Substitutions in a minibinder against LptE

The target was the LPS-assembly lipoprotein LptE from Pistricoccus aurantiacus: MQRRTFLTRMALYSILGVATLNLSGCGFHLRGLGDTSLGVERLTLEAPNAPLTEEVQNALEQVGTKLDKNAPLRLTLGREETQERELGIRDAGKQDIELTLRAPFSVQRKKDGAYLIHPQQIEVFNVVDTQDSNLLARDDRLTEARQELRQRAAEQLLDRLRPLSVDSVR

The starting design was a 65-residue minibinder: SDDYDYPDDFTELERLRFRLFMLDVELMQLEEEGDPDDEEDRQEMARTKRAIAITKQAIAAVEAQ

Backbone model:
């Protein structure tokens, strides 16, 4: 019961977020638009110590945004949650695993607390081919897949910040 | 297992603000997908609203210092 309710919440956010992400990702070349920089010079990042937080920090630094506790905008990044779902009927003992990573975030102007971006979810997924007979290789693949998801989540987060950079500079 | 490990320099206000953020996210999810006719969902929403109110009061108390 509770797990079905949780999956329903994720499905609702997935439908809304996937539609937005698909439009942005499919036709706009988000990574190629001279678009590695944000117009936002500085951000305050409020987030837990977590691997996703490190990826977001790295992505912001790579595009030239400084993390500054005194910045006028606050990016709040919540806990990443990862779900594993076994797919399909396997043969020879192999099983594909769908990994889904979700994390909530928001952006506020500190001056008045106004949301420039209301709380919402980043959602990314991939499919991992596993092998039953080699637990170490399976663990390595899953670890690598989770890291790939974190990198893609960070990239999507920065894409969602792009409209802010126009408004914030102005 | 759900406890966060915060940066060492996270202040009490920052921890409370982050808690409020996570509660707001939870409430939004409950409002989007909860069944208002289901007693368990109503109780969970009420508990979340109560936690939000308590957290806002704690933030106000810290800001008044």
């Amino acid at each position: 019961m509770q797990r079905r309710t949780f999956l329903t919440r994720m499905a609702l956010y997935s439908i809304l977020g996937v539609a937005t992400l698909n439009l942005s990702g499919c036709g706009f070349h988000l990574r190629g638009l001279g678009d590695t920089s944000l117009g936002v010079e500085r951000l305050t990042l409020e987030a837990p110590n977590a691997p996703l937080t490190e990826e977001v920090q790295n992505a912001l630094e790579q595009v030239g945004t400084k993390l500054d506790k005194n910045a006028p905008l606050r990016l709040t990044l919540g806990r990443e949650e990862t779900q594993e779902r076994e797919l399909g009927i396997r043969d020879a003992g192999k099983q594909d695993i769908e990994l889904t990573l979700r994390a909530p975030f928001s952006v506020q102007r500190k001056k008045d607390g106004a949301y420039l971006i209301h709380p919402q979810q980043i959602e990314v997924f991939n499919v991992v081919d596993t092998q039953d007979s080699n637990l170490l290789a399976r663990d390595d693949r899953l670890t690598e897949a989770r890291q790939e998801l974190r990198q893609r989540a960070a990239e999507q987060l920065l894409d969602r910040l792009r409209p802010l950079s126009v408004d914030s500079v102005r | 297992s759900d406890d966060y490990d915060y940066p060492d320099d996270f202040t009490e206000l920052e921890r409370l603000r982050f808690r409020l953020f996570m509660l707001d996210v939870e409430l939004m999810q409950l409002e989007e997908e909860g069944d208002p006719d289901d007693e368990e969902d109503r109780q969970e929403m009420a508990r979340t609203k109560r936690a939000i109110a308590i957290t806002k009061q704690a933030i106000a108390a810290v800001e008044a210092q």

The site combined target loops with neighboring strands. The binder's N-terminal loop lay along target Pro48, Asn49 and Arg79, while its first helix set Phe18 and Phe21 against strand residues including Thr76 and Pro104. Target Glu46, Lys69 and Arg74 supplied further charges. All structures and binding changes here were computed by a prediction model, and none was measured. Each mutant was compared with the parent sequence, meaning the best design up to that point.

1. The predicted effect of D2G, Y4V and E32G on binding was detrimental. Binder Tyr4 had packed against target Pro48 and Arg79, Asp2 had grazed Arg79, and Glu32 had no lasting contact. The mutant could not be placed reliably. Losing the aromatic ring may have mattered, but glycine can also loosen a loop or helix.

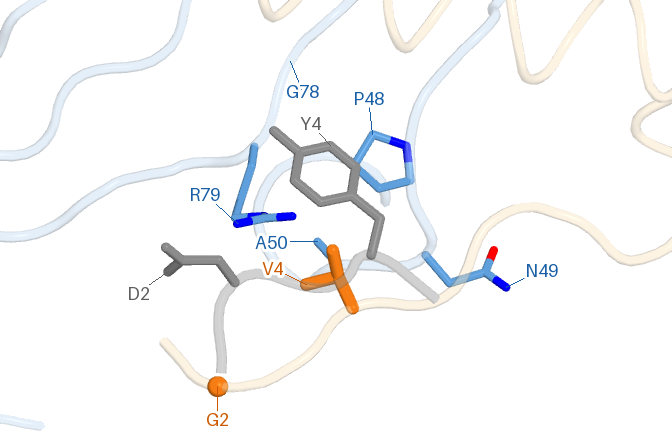
Y4V and D2G near target Pro48, Asn49 and Arg79, with old side chains gray, new ones orange and target residues blue. Here and below, any dashes link polar atoms that lie close in one sampled model; the description keeps to bonds found in a majority of the models.

2. The model suggested that P7L, E33D and E44D left affinity lower than before, with the binding mode uncertain. Of the replaced residues, only Pro7 had steady contacts, with target Pro48 and Asn49. Its ring may have braced the loop, though aspartate's weaker helix propensity could also have contributed.

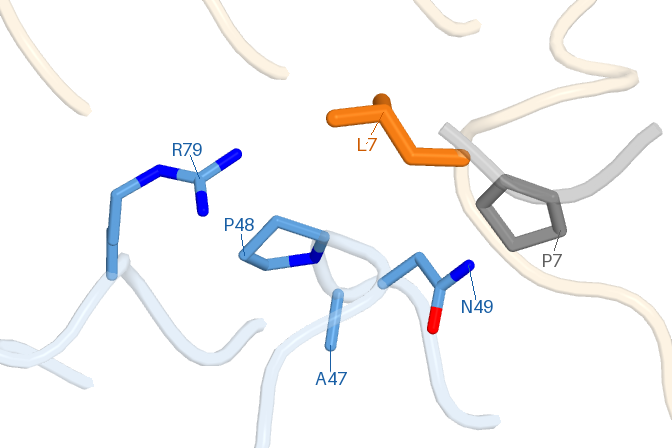
P7L near target Ala47, Pro48, Asn49 and Arg79.

3. With S1G, the binder appeared in the model to bind about as tightly. Neither serine nor glycine engaged the target from the tip of the chain, and the parent sequence was kept.

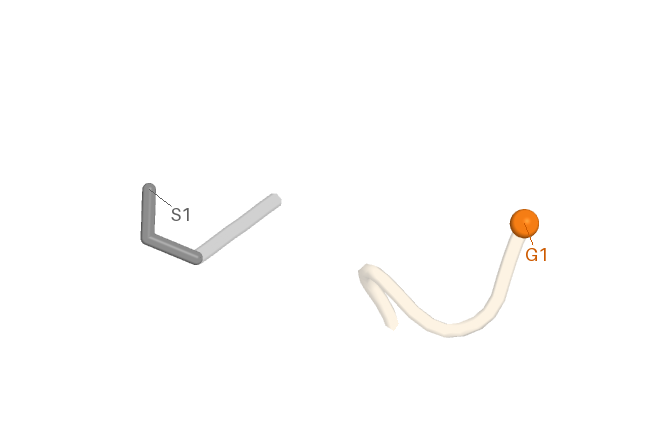
S1G, with the old binder laid onto the new pose and no target residue close enough to draw.

4. Carrying D2P, the binder was predicted to bind much less readily, and its position became unclear. Binder Asp2 had only brushed target Arg79, so lost contact explained little. Proline may instead have restricted the loop's backbone.

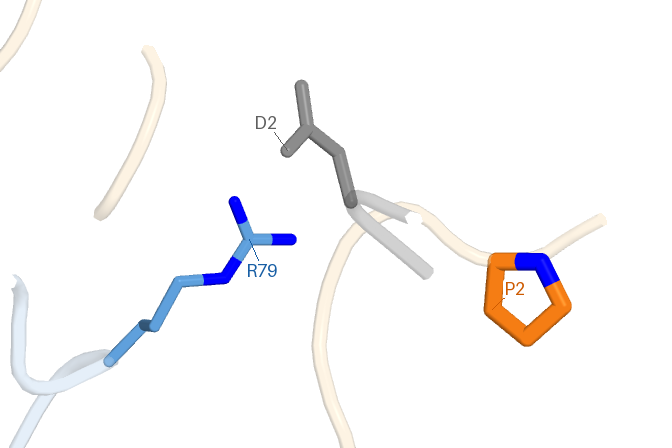
D2P near target Arg79, with the mutant laid onto the earlier pose.

5. For the binder carrying R17W, E32D and E40L, computed association was strongly disfavored, and no dependable pose emerged. Binder Arg17 had formed a salt bridge with target Glu46 and packed against Arg74 despite their like charges. Bulky, neutral tryptophan could not supply that bridge. It was the likeliest cause, since Glu32 and Glu40 had no steady target contacts, but it was not tested alone.

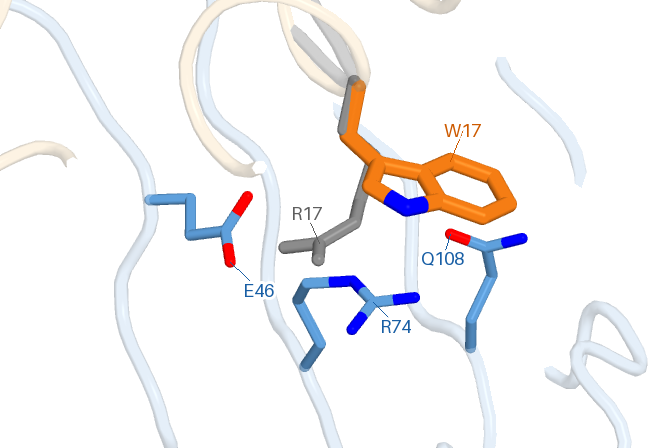
R17W near target Glu46, Arg74 and Gln108, with the mutant laid onto the earlier pose.

6. According to the prediction, the P7E mutant bound worse than the parent sequence. A flexible, charged side chain replaced the ring that had rested on target Pro48 and Asn49. Without a trustworthy pose, its new contacts were unknown.

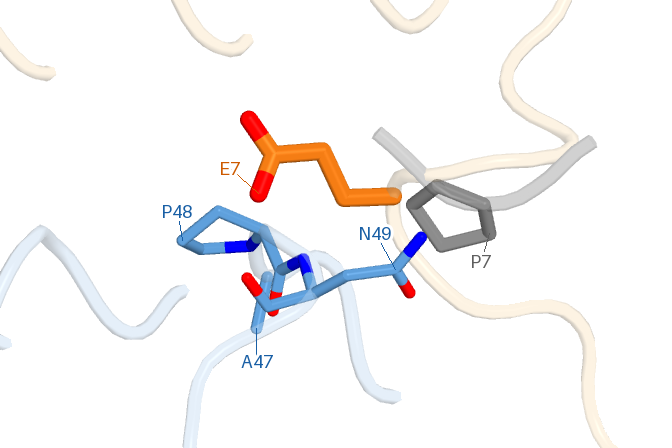
P7E near target Ala47, Pro48 and Asn49, with the mutant laid onto the earlier pose.

7. The computed effect of M28Y was favorable, and this mutant became the parent sequence. Binder Met28 had only skimmed target Pro119, Tyr28 found no steady partner, and binder Phe18 lost its packing on target Leu77. The contacts did not explain the gain.

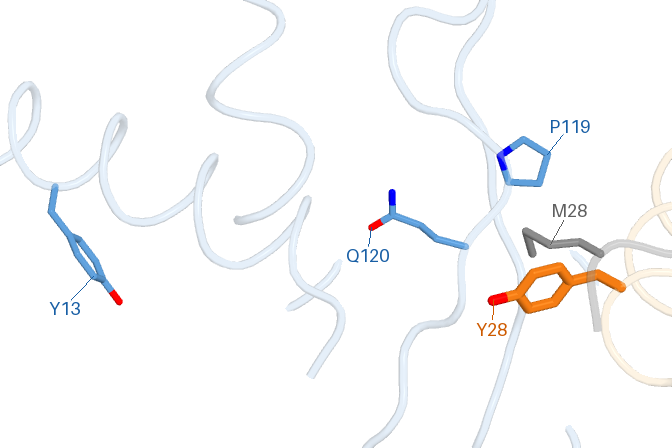
M28Y near target Tyr13, Pro119 and Gln120.

8. The model suggested that F10W left affinity about where it was. The larger ring kept phenylalanine's packing on target Glu46 and reached Ala47, while binder Asp24 gained a hydrogen bond to target Tyr115. These additions brought no clear benefit, and the substitution was set aside.

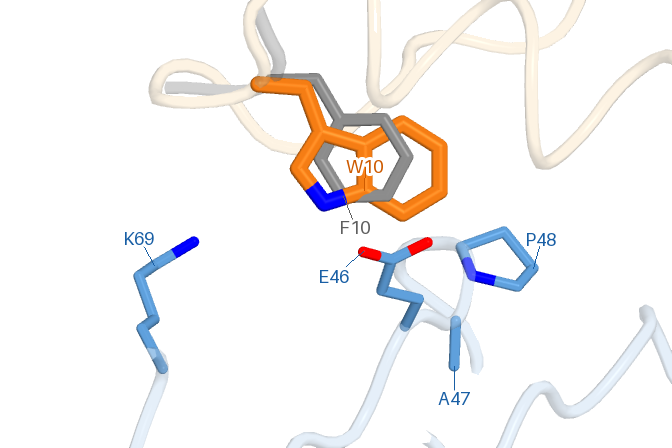
F10W near target Glu46, Ala47, Pro48 and Lys69, with the old binder laid onto the new pose.

9. With Q29E, modelled binding appeared about as tight as before. Both side chains just reached target Gln121, so the added charge probably mattered little at this edge of the site. The parent sequence stayed.

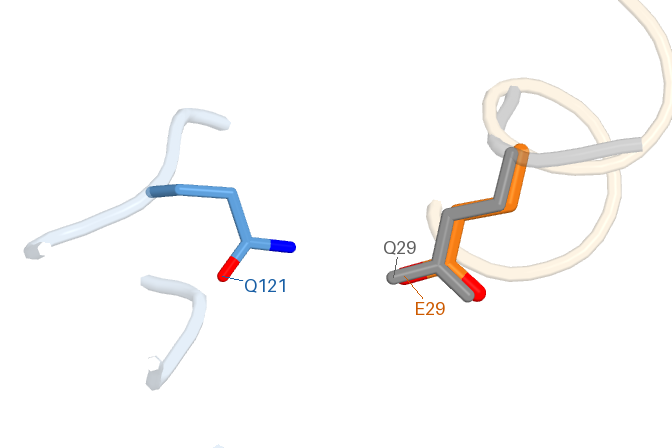
Q29E near target Gln121.

10. Given P7E, now alongside Tyr28, the binder was predicted to bind less readily. In a shifted pose, Glu7 kept proline's packing on target Pro48, formed a salt bridge with Arg79 and made a backbone hydrogen bond with Ala47. Binder Asp24 also bonded to target Tyr115. However, binder Tyr4 left Arg79 and Asp5 lost its hydrogen bonds to target Asn49, losses that apparently outweighed the gains.

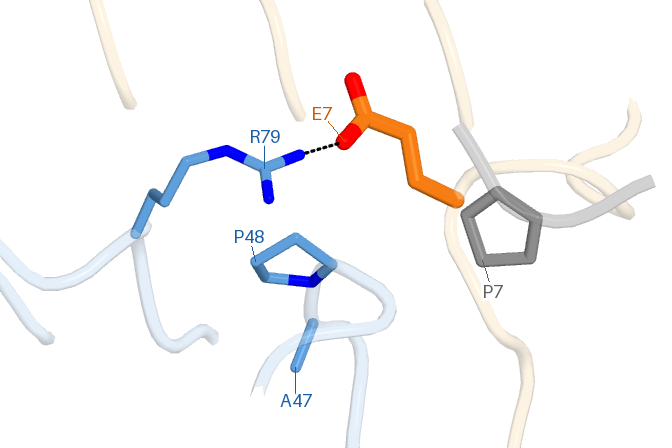
P7E near target Ala47, Pro48 and Arg79, with the old binder laid onto the new pose.

11. For the binder carrying D2P and P7E, predicted association was disfavored relative to the parent sequence. Position 2 had no steady contact before or after, and Glu7 merely grazed target Ala47 and Asn49 in place of proline's packing. The pose moved, with the same gain at binder Asp24 and losses at Tyr4 and Asp5, this time without the Glu7 salt bridge.

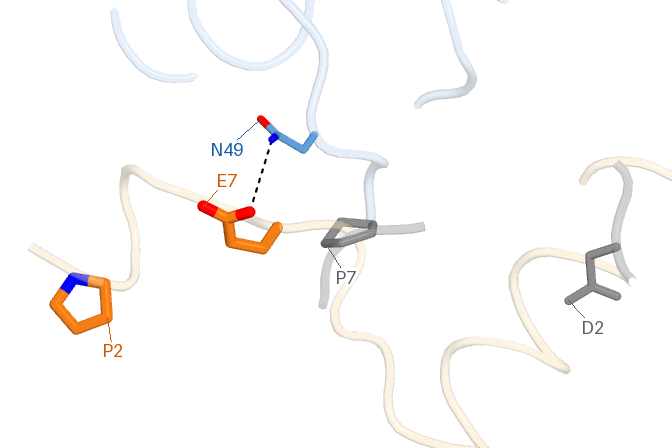
P7E and D2P with target Asn49, the old binder laid onto the new pose.

12. According to the prediction, the D5Y mutant bound far worse and had no well-defined placement. Binder Asp5 had packed on target Asn49 and hydrogen-bonded to it, including backbone to backbone. A large aromatic ring probably suited this close polar contact poorly.

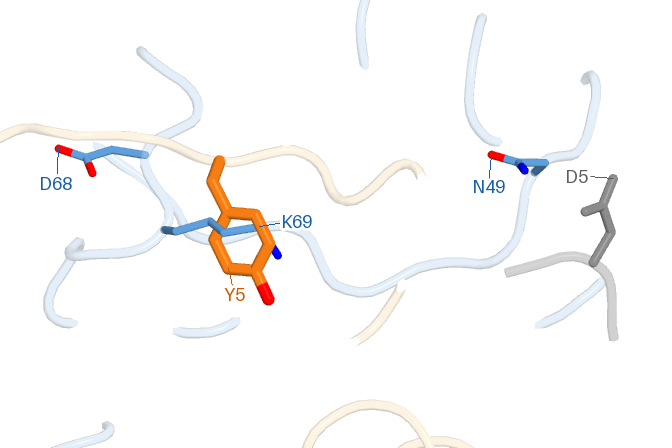
D5Y near target Asn49, Asp68 and Lys69, with the mutant laid onto the earlier pose.

13. The predicted effect of E14Q and M22L was favorable, and both entered the parent sequence. Binder Glu14 had formed a salt bridge with target Lys69 but sat close to the negative Glu46. Neutral Gln14 gave up the bridge and hydrogen-bonded to Glu46, while Leu22 lost methionine's packing on target Pro104. Elsewhere, binder Tyr4, Phe18 and Asp24 gained contacts with target Pro48, Leu77 and Tyr115, respectively. Relief of repulsion was a plausible reason, though neither substitution was isolated.

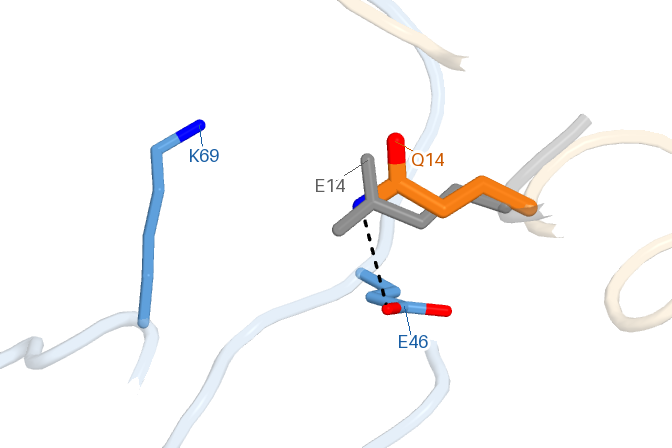
E14Q near target Glu46 and Lys69.

14. The model suggested that D2P and Y4F left affinity far lower than before. Pro2, like the aspartate it replaced, held no steady contact. Phe4 kept tyrosine's packing on target Arg79 but lost Pro48, as did binder Pro7, and binder Asp5 lost a hydrogen bond to target Asn49. The loop seemed less well seated, but either substitution could have been responsible.

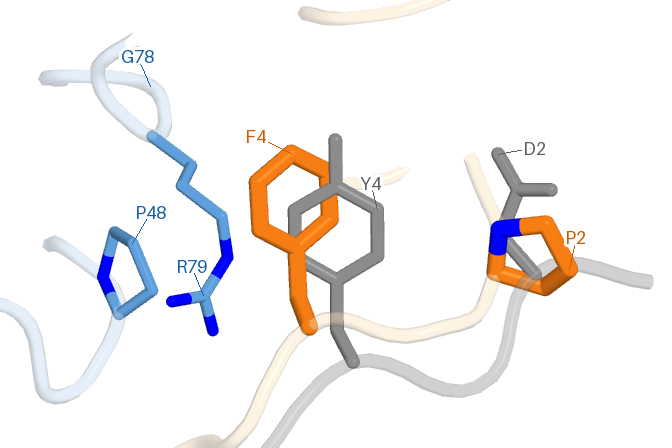
Y4F and D2P with target Pro48, Gly78 and Arg79, the old binder laid onto the new pose.

15. With Y4F, P7E and F10W, the binder appeared in the model to bind more tightly, and all three joined the parent sequence. The ring at position 4, now without its hydroxyl, moved from target Pro48 and Arg79 to Leu45 and Gln57. Glu7 retained packing on Pro48, hydrogen-bonded with Asn49 and formed a salt bridge with Arg79. Trp10 covered Ala47 and Pro48 instead of Glu46. Binder Asp5 traded Asn49 for a salt bridge with target Lys69, and binder Asp3 packed on target Leu67. None of the three had helped in earlier mutants, which suggested that they depended on one another or on the updated parent sequence.

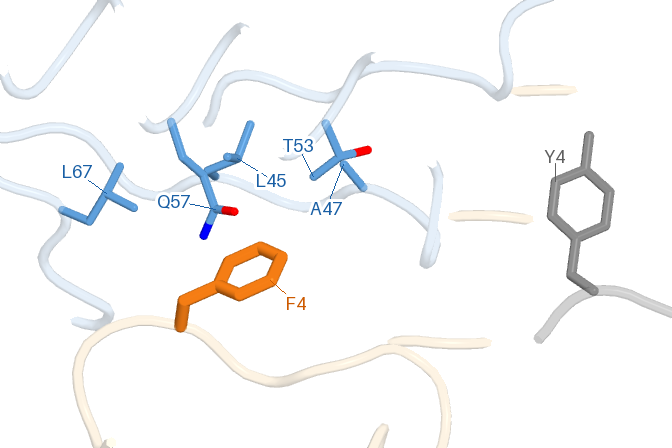
Y4F near target Leu45, Ala47, Thr53, Gln57 and Leu67, with the old binder laid onto the new pose.

16. Carrying F21L, the binder was predicted to bind much less readily. Binder Phe21 had spanned target Thr76, Leu77, Gly78, Pro104, Phe105 and Ser106. Leucine reached Pro119 but lost Gly78 and Ser106. Elsewhere, binder Phe18 left target Thr76 and Glu7 lost a hydrogen bond to target Asn49, and gains such as a restored salt bridge from binder Arg17 to target Glu46 did not compensate. This broad patch seemed to need the flat aromatic ring.

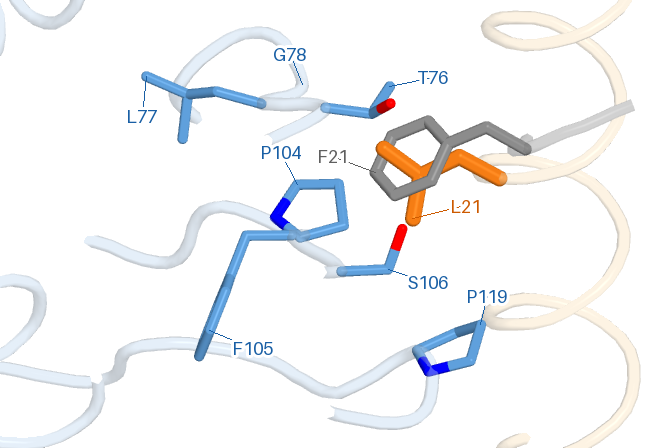
F21L near target Thr76, Leu77, Gly78, Pro104, Phe105, Ser106 and Pro119.

The best design, from mutant 15, carried Y4F, P7E, F10W, E14Q, M22L and M28Y, and had a confidently modelled interface and far better predicted binding than the start: SDDFDYEDDWTELQRLRFRLFLLDVELYQLEEEGDPDDEEDRQEMARTKRAIAITKQAIAAVEAQ

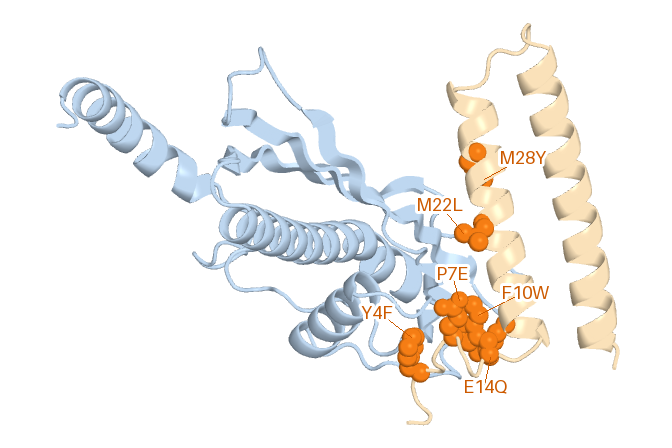
The whole final complex, with the target pale blue, the binder pale orange and side chains that differ from the start as orange spheres.

Overall, the predictions favored an aromatic helix face on the target's strands, with binder Phe21 between Thr76 and Pro104 and Phe18 beside it. Binder Val25 and Tyr28 extended this face, finally packing on target Pro119, and Asp24 hydrogen-bonded to target Tyr115. Near target Glu46, the favored design placed a neutral hydrogen-bonding side chain at position 14 and kept Arg17.

In the binder's loop, the predictions favored a set: aromatic rings at positions 4 and 10 against target Leu45 and Pro48, and acidic side chains at 5 and 7 facing target Lys69 and Arg79. They argued against leucine at 21, tyrosine at 5, proline at 2 and replacing Pro7 on its own, and less certainly against tryptophan at 17.